Scientist: The binder covers a largely helical surface, hydrophobic and edged with arginines, on a family 4 glycosyltransferase from Sphingomonadaceae.

The target is: MRVCILYDCLFPWTIGGAERWYRQVAQAHAAQGHDVTYLTLRQWERGAEPEIPGVTVIAVGPRMALYADGKRRILPPLVFGLGVLGHLILRGRRYGLVHGASFPFFSVLAAALVRPFARYRLAVDWHEVWTRDYWRRYLGPVGGAIGWWVQRLCAAAPQVPFAFSRLHAARAEALGTGPVTVLEGEYAGDAHPGAPAADPPFVLYAGRMIPEKRVPLLVEALALLMAQDSALSAVLLGRGPDLDAVREQVTALGLAERIALPGFVPAEEIERLQVGAAVIVQPSEREGYGMVVVEAAARGVPVVVIAGEDNAAAELVDPGENGFIAAGANPADLASAIGAALAGGPALRARTARWYAGNAQRLSFAASFERLIRTCAR

The starting 64-residue minibinder is: ESFFDEEDDKILDEFVDFLKKNSGSGSFSLIFAVFVAAFAALAASGNKKAKEFFRRFFRKLLKR

Computed backbone of the complex, before any changes:
């Protein structure tokens, strides 16, 4: 089969959940003997072209900064969409399947426009579906209305729709996609043999420091816990617009000796911290899936997330088995959930590992890829 | 530029002919209008490859 993947970024030049998903999908198709083309904006310096066995990578637009002032720029989606459009007009009749992410919309709209001519199947992944109110908050009244309308137009296009959560599947269906297939697994890693948590215990955050991750809220919750536990420490890994504010907050609270903010660390150190953490906290306002929950559970590490209408990661948490869900986005509720995870000790760690073992197949990339192929074959 | 060889030009003709014959769908018309606007924005920004591709495209579209 000839397959075209549409995503404006490429792992590992850009690191993120969707980047990893599309790289894995490309490699899984190649491993099955499929002819795979990956369309992207250029992510590399000229002369350093990617070499991915069995995958033809094509830059349909230049390297562009995708963010300005902590927000996604509008121009790069248009450039990518037009690059995809040009490619599919000229080469689309060669593909049996074109597969991409709904966001940033113009690439999928380009594929939808060409599909009646080129006659390929169009698969669209709805990683996150933004509400009308969130569009307004993100781009203001006018820009938000345009974004909302473009998202609705993308949903109306004939497609084979997928999502990674029940939350976003239901939202995409409400926009008019038709029945959405939920792919419950994105994890391609292994289970890790049970290593004990570090002693004394520490809390880990690892991710981008952007407003939706709410790292400042985590610091407030840690302050409450550390007032009651002199041995507790924390490591907050990552960079982003909020890092300086978080560092100032930690210093102002007098917690600089107990909350470490090392930025990025080598991959082997990240692994040691993930295995050794007593609990991993993902305090996100919004998630499309929640890979951190699966990754932690594979290591026997319980996760704390926060309940919220936009947070699909909560679907992956079975309270008391693999972690806890903070009832609200406030320091007291988050501290309570973290405290429960800390109190669970080795018994909770063992339960988390068993939870992963019992769910590993369902949460696997391989199971989702098989379901994707079978659904697109209909 | 060798970007648009004779085969590519022929395929573009076929796509334009397809569009002329099939221009009645409401969703199709809205998606097309989105890309006309995006083309105008990119042409104004000076993107050479996009400008050349869509210049050829619209020349063919407007031709009888």
């Amino acid at each position: 089969m000839r397959v075209c993947i549409l995503y404006d970024c490429l792992f590992p030049w850009t690191i993120g959940g969707a980047e990893r998903w599309y790289r894995q999908v490309a490699q899984a198709h190649a491993a099955q003997g499929h002819d795979v083309t990956y369309l992207t904006l250029r992510q590399w310096e000229r002369g350093a072209e990617p070499e991915i066995p069995g995958v033809t990578v094509i830059a349909v637009g230049p390297r562009m900064a995708l963010y300005a002032d902590g927000k996604r720029r509008i121009l790069p989606p248009l450039v990518f969409g037009l690059g995809v459009l040009g490619h599919l007009i000229l080469r689309g009749r060669r593909y049996g399947l074109v597969h991409g992410a709904s966001f940033p919309f113009f690439s999928v709209l380009a594929a939808a426009l060409v599909r009646p001519f080129a006659r390929y199947r169009l698969a669209v992944d709805w990683h996150e579906v933004w509400t009308r109110d969130y569009w307004r908050r993100y781009l203001g009244p006018v820009g938000g209305a345009i974004g909302w309308w473009v998202q609705r137009l993308c949903a109306a296009a004939p497609q084979v729709p997928f999502a990674f959560s029940r939350l976003h599947a239901a939202r995409a269906e409400a926009l008019g996609t038709g029945p959405v297939t939920v792919l419950e697994g994105e994890y391609a890693g292994d289970a890790h043999p049970g290593a004990p948590a570090a002693d004394p215990p520490f809390v880990l955050y690892a991710g981008r420091m952007i407003p939706e991750k709410r790292v400042p809220l985590l610091v407030e919750a840690l302050a409450l816990l550390m007032a009651q536990d002199s041995a507790l420490s924390a490591v907050l890994l990552g960079r982003g617009p909020d890092l300086d504010a978080v560092r100032e907050q930690v210093t102002a609270l007098g917690l600089a000796e107990r909350i470490a903010l090392p930025g990025f660390v080598p991959a082997e150190e990240i692994e040691r911290l993930q295995v050794g953490a007593a609990v991993i906290v993902q305090p996100s306002e919004r998630e499309g899936y929640g890979m951190v929950v699966v990754e932690a559970a594979a290591r026997g590490v319980p996760v704390v997330v926060i309940a919220g209408e936009d947070n699909a990661a909560a679907e992956l948490v079975d309270p008391g088995e693999n972690g806890f869900i903070a009832a609200g986005a406030n320091p007291a509720d988050l501290a309570s959930a973290i405290g429960a995870a800390l109190a669970g000790g080795p018994a909770l760690r063992a339960r988390t590992a068993r939870w992963y073992a019992g769910n590993a197949q369902r949460l696997s990339f391989a199971a989702s890829f098989e379901r994707l192929i079978r659904t697109c074959a209909r | 530029e060798s970007f648009f060889d004779e085969e590519d030009d022929k395929i573009l003709d076929e796509f334009v002919d397809f569009l002329k014959k099939n221009s009645g769908s409401g969703s199709f018309s809205l998606i097309f209008a989105v890309f006309v606007a995006a083309f105008a924005a990119l042409a104004a920004s000076g993107n050479k490859k996009a400008k050349e591709f869509f210049r050829r495209f619209f020349r063919k579209l407007l031709k009888r």

Colleague: All structures and outcomes here come from computation, not experiment. Each step is compared with the template, the best design so far.

Scientist: The binder's loop residue Gly46 has no steady target contact. How does Gly46→Leu compare with the template in affinity?

Colleague: It is predicted to outperform the template, and is kept. Leucine meets target Leu82, while binder Leu42 gains target Leu75 and Leu78, probably extending the hydrophobic seal.

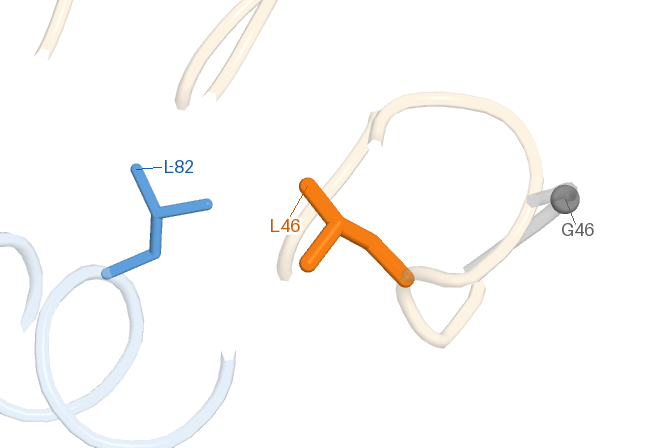
Gly46→Leu near target Leu82, old binder overlaid on the new pose, with the old residue gray, the new orange and the target blue. Here and below, any dashes link polar atoms that lie close in one sampled model; a bond that most other predictions lack is treated as absent in the text.

Scientist: Binder Phe18 rests on target Pro116 and Phe117. Is binding worse after Phe18→His?

Colleague: No, predicted binding improves, so histidine stays. It touches the same pair, leaving the gain unexplained.

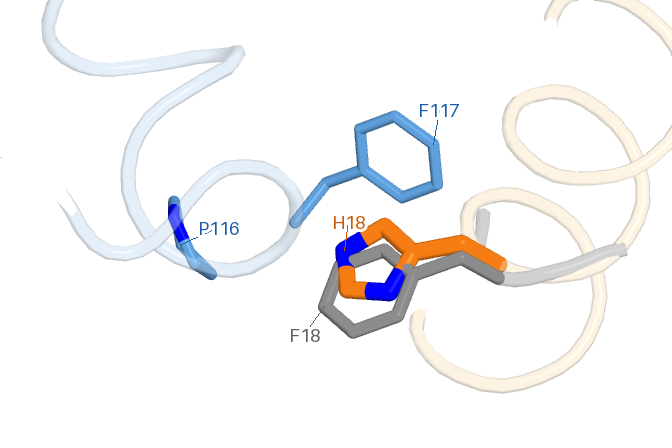
Phe18→His beside target Pro116 and Phe117.

Scientist: Binder Ile11 lies against target Leu90 and Phe117. How does Ile11→Lys change affinity?

Colleague: It is expected to lower it, so isoleucine stays. Lysine still touches Leu90 and hydrogen-bonds to its backbone, but loses Phe117, while binder Phe4 loses Leu90. Reduced packing may be responsible, perhaps alongside repulsion from nearby target Arg91 and Arg94.

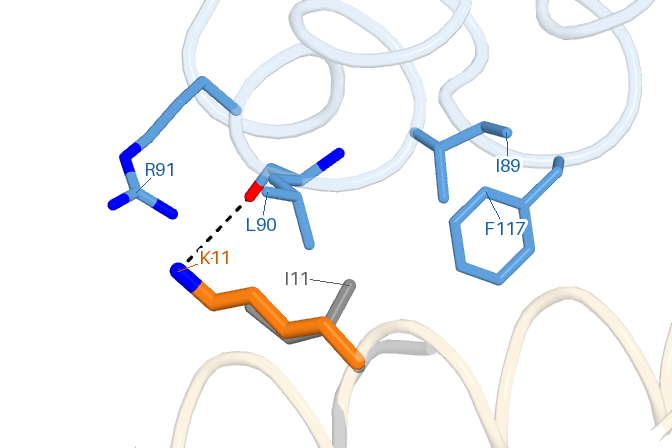
Ile11→Lys with target Ile89, Leu90, Arg91 and Phe117.

Scientist: Binder Glu14 forms a salt bridge with target Arg93 and touches Phe117. Does Glu14→Asn leave binding better or worse?

Colleague: Far worse, by prediction, and it is dropped. No reliable bound arrangement emerges. Shorter, neutral asparagine presumably cannot replace the charge pairing.

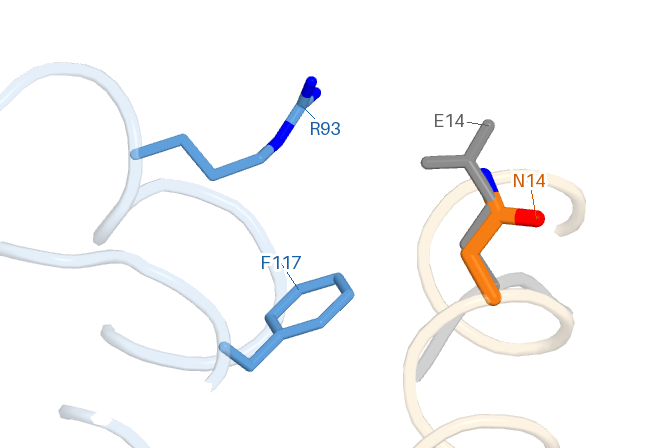
Glu14→Asn with target Arg93 and Phe117.

Scientist: Binder Ile11 touches target Leu90 and Phe117, Val34 touches target Phe106, and Phe53 covers target Gly86, Ile89 and Leu90. Do Ile11→Lys, Val34→Ala and Phe53→Met together favour binding?

Colleague: They strongly disfavour it in the model, and the template stands. The binder cannot be placed with confidence. Lysine, already harmful alone, may contribute, but the shares are unknown.

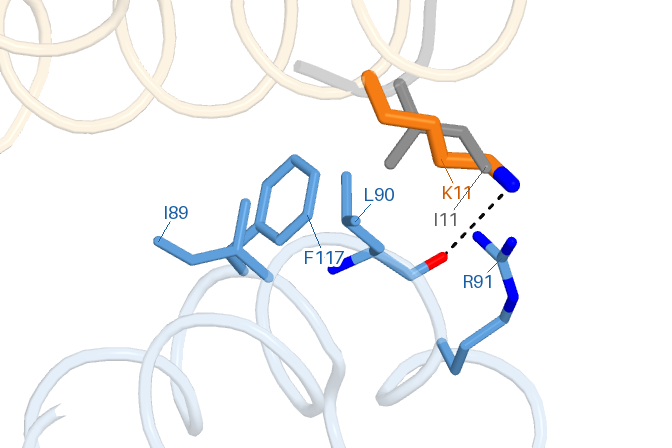
Ile11→Lys amid target Ile89, Leu90, Arg91 and Phe117.

Scientist: The binder's loop residue Asn47 grazes target Val60. Would you call Asn47→Trp affinity-enhancing, reducing or neutral?

Colleague: Sharply reducing, as computed, so it is discarded. There is no dependable pose to interpret; perhaps the loop cannot accommodate so large a ring.

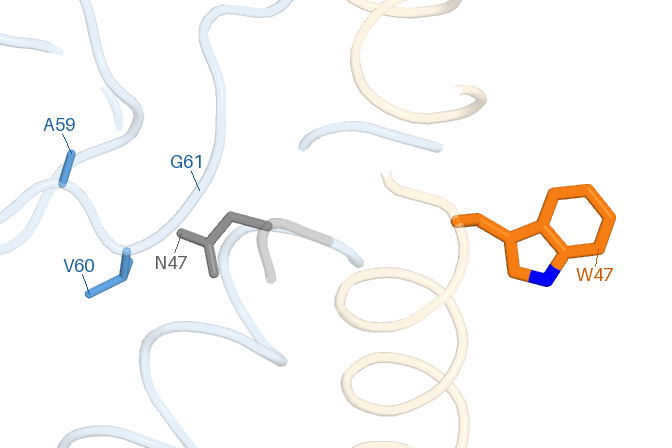
Asn47→Trp overlaid on the earlier pose, near target Ala59, Val60 and Gly61.

Scientist: Phe53, in the binder's third helix, covers target Gly86, Ile89 and Leu90. How does Phe53→Trp compare with the template?

Colleague: Its predicted affinity falls far short, and it is rejected. The binder's placement becomes uncertain. Glycine leaves a shallow hollow on a helix, which tryptophan may overfill.

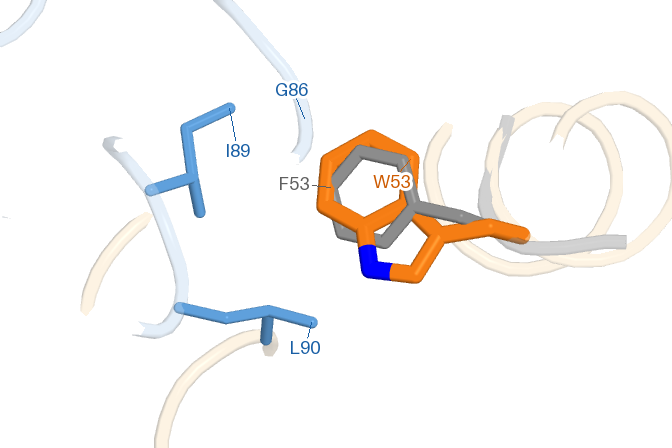
Phe53→Trp with target Gly86, Ile89 and Leu90.

Scientist: Binder Phe28 touches target Leu113, Ile31 sits among target Leu109, Leu113 and Leu153, and Phe54 meets target Leu82 and Leu85. Is binding worse after Phe28→Val, Ile31→Leu and Phe54→Ile?

Colleague: Yes, far worse in the prediction, so none is kept. Leu31 adds target Ala112, but Val28 only brushes target Leu113, and Ile54 scarcely reaches target Leu82. The binder shifts, its Phe35 losing target Phe106 and its Ala38 losing target Leu82. Removing the rings may leave gaps, though no mutation is isolated.

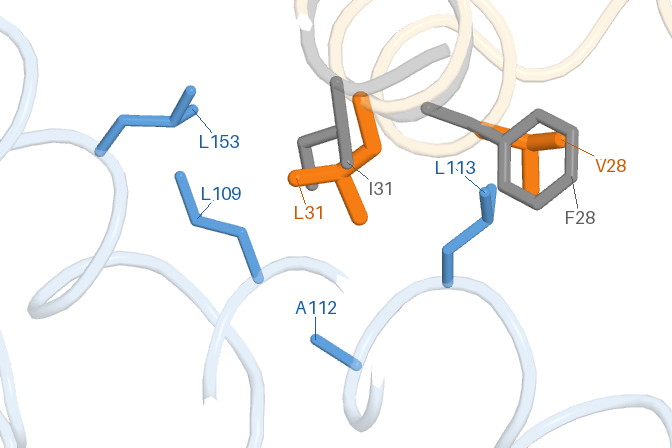
Ile31→Leu and Phe28→Val with target Leu109, Ala112, Leu113 and Leu153.

Scientist: Binder Phe3 has no lasting contact, Phe28 touches target Leu113, and Phe53 covers target Gly86, Ile89 and Leu90. What do Phe3→Glu, Phe28→Tyr and Phe53→Met do to affinity?

Colleague: They are expected to raise it, and all enter the template. Glu3 stays free, Tyr28 adds target Pro116, and Met53 keeps its predecessor's partners. Binder Phe54 gains target Gly86, although binder Lys49 nears the like-charged target Arg91. Broader packing may explain the combined gain.

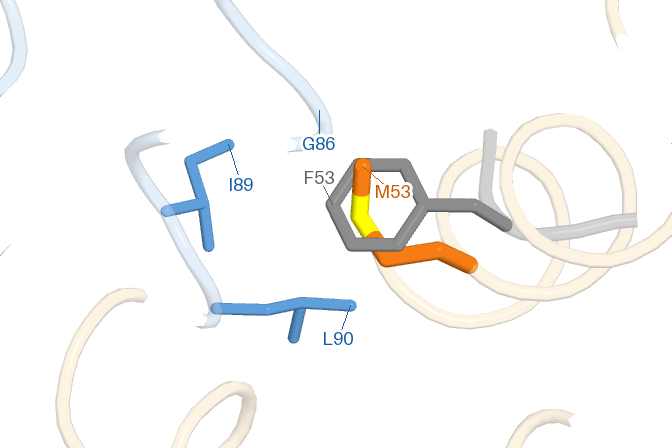
Phe53→Met with target Gly86, Ile89 and Leu90.

Scientist: Neither Ser2 nor Ser27 of the binder steadily touches the target. Is binding better or worse with Ser2→Glu and Ser27→Met?

Colleague: Better, as modelled, and both carry forward. Met27, in the second helix, reaches target Ala156 and Ala157, while Glu2 skims target Arg91. The added nonpolar contact is a plausible cause, but glutamate may help too.

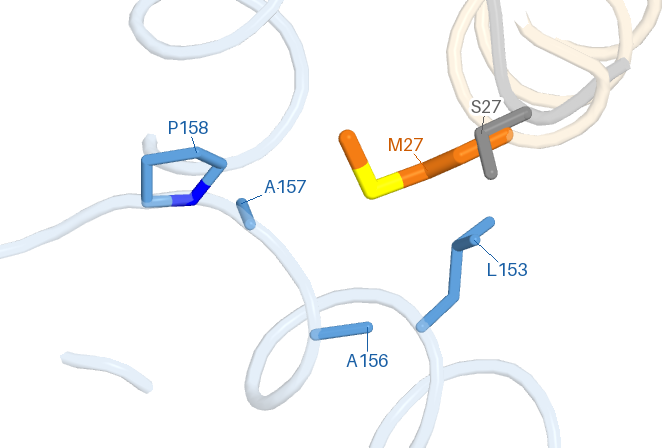
Ser27→Met with target Leu153, Ala156, Ala157 and Pro158.

Scientist: Binder Ile31 nestles among target Leu109, Leu113 and Leu153. Does Ile31→Glu favour or disfavour binding?

Colleague: It heavily disfavours predicted binding, so isoleucine remains. Glutamate retains only Leu109. Other contacts rearrange, including a new hydrogen bond from binder Tyr28 to Leu113's backbone, but placing a charge among leucines probably costs much more.

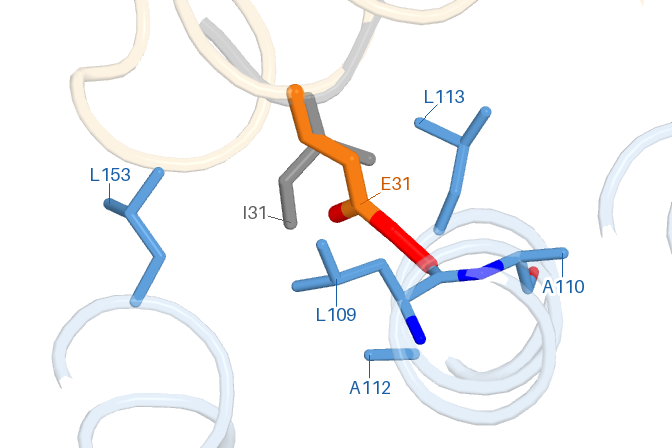
Ile31→Glu with target residues including Leu109, Leu113 and Leu153.

Scientist: Binder Leu30 contacts target Leu153, Phe32 grazes target Leu113, and Met53 covers target Gly86, Ile89 and Leu90. How would you categorise Leu30→Phe, Phe32→Val and Met53→Ile together?

Colleague: Roughly neutral for computed affinity, so the template is unchanged. Phe30 keeps Leu153, Val32 settles against Leu113, and Ile53 loses Ile89. Target Leu153 also gains binder Met27 but loses binder Ile31. These exchanges may cancel.

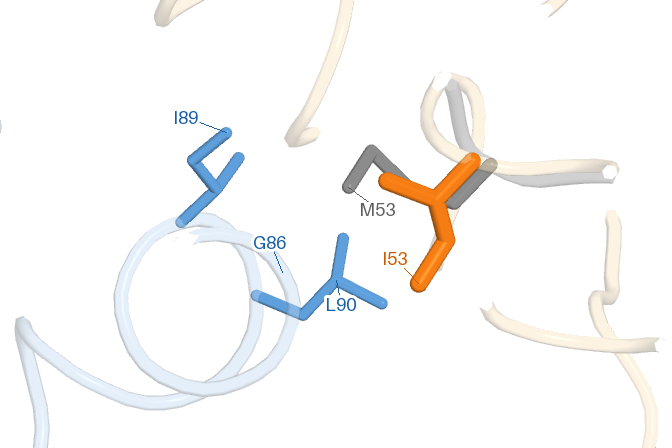
Met53→Ile with target Gly86, Ile89 and Leu90.

Scientist: Binder Ile11 still touches target Leu90 and Phe117, and Ile31 the target's leucine cluster. How does Ile11→Lys with Ile31→Phe compare?

Colleague: Predicted binding falls far below the template's, and neither is retained. Lys11 keeps only Leu90, and Phe31 only target Leu113. Binder Met27 loses target Ala157, and binder Phe35 loses target Phe106. The rigid ring may fit poorly, compounding lysine's cost.

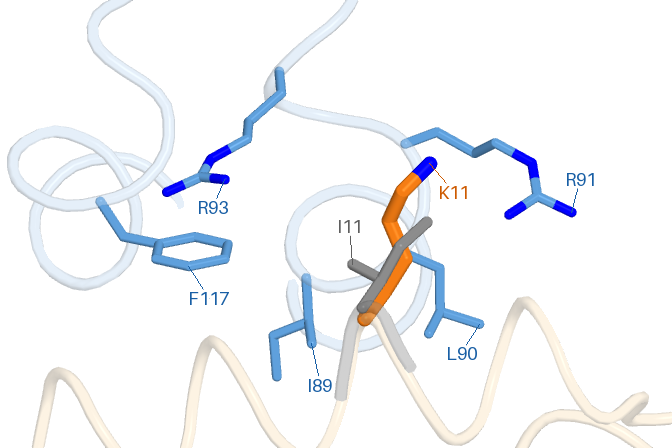
Ile11→Lys with target Ile89, Leu90, Arg91, Arg93 and Phe117.

Scientist: With binder Ile11 on target Leu90 and Phe117, does Ile11→Lys alone make the current template a worse binder?

Colleague: Yes, it is predicted to bind worse, and is set aside. Phe117 contact disappears again, suggesting that nonpolar packing matters here. The milder loss also implicates Phe31 in the previous step.

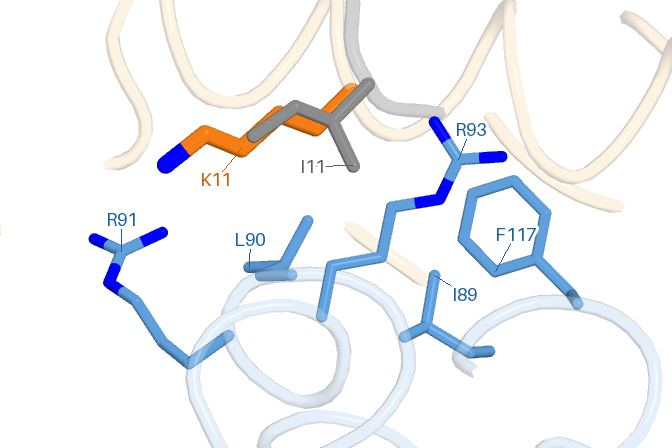
Ile11→Lys beside target Ile89, Leu90, Arg91, Arg93 and Phe117.

Scientist: Binder Leu42 touches target Leu75, Leu78 and Leu82, while binder Gly24 and Ala43 lack steady contacts. How do Gly24→Lys, Leu42→Val and Ala43→Gly change affinity?

Colleague: They raise the modelled affinity, and all are kept. Val42 trades Leu82 for target Val79; Lys24 and Gly43 remain unengaged. Binder Ala38 gains Leu78, and binder Phe39 gains Leu82. Smaller side chains may let the helix settle closer, but credit belongs to the set.

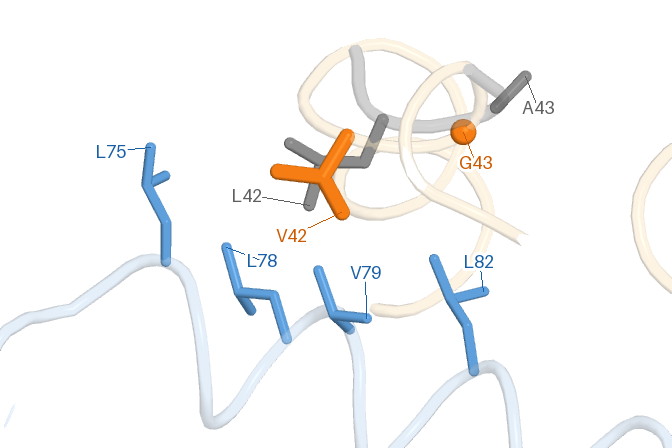
Leu42→Val and Ala43→Gly with target Leu75, Leu78, Val79 and Leu82.

Scientist: Which design is best overall?

Colleague: That last one, which has a confidently modelled interface and is predicted to bind far better than the start: EEEFDEEDDKILDEFVDHLKKNSKSGMYSLIFAVFVAAFAAVGASLNKKAKEMFRRFFRKLLKR

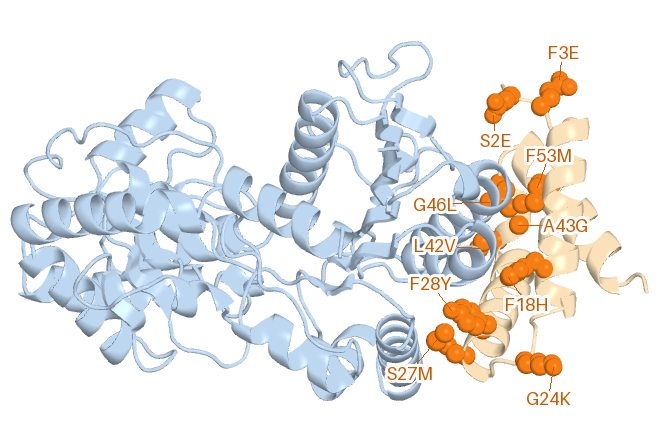
The final complex, target pale blue and binder pale orange, with side chains that differ from the start as orange spheres.

Scientist: What does this target want from a binder?

Colleague: The predictions favour a broad hydrophobic face. On the binder's second helix, that means branched, nonpolar Ile31 among the target's leucines and aromatic Phe35 reaching target Leu82, Leu85 and Phe106, with Leu46 in the following loop. Binder Met27, Tyr28, Val42 and Met53 are favoured within combinations, with aromatic Phe54 retained.

On the first helix, they favour nonpolar Ile11, histidine at 18 and acidic Glu14 facing target Arg93. Binder Phe15 adds packing and Asp8 pairs with target Arg91, though these, like Phe35, are never varied.

They disfavour lysine at binder position 11, asparagine at 14, glutamate and probably phenylalanine at 31, tryptophan at 47 or 53, and possibly shrinking the aromatic residues at 28 and 54.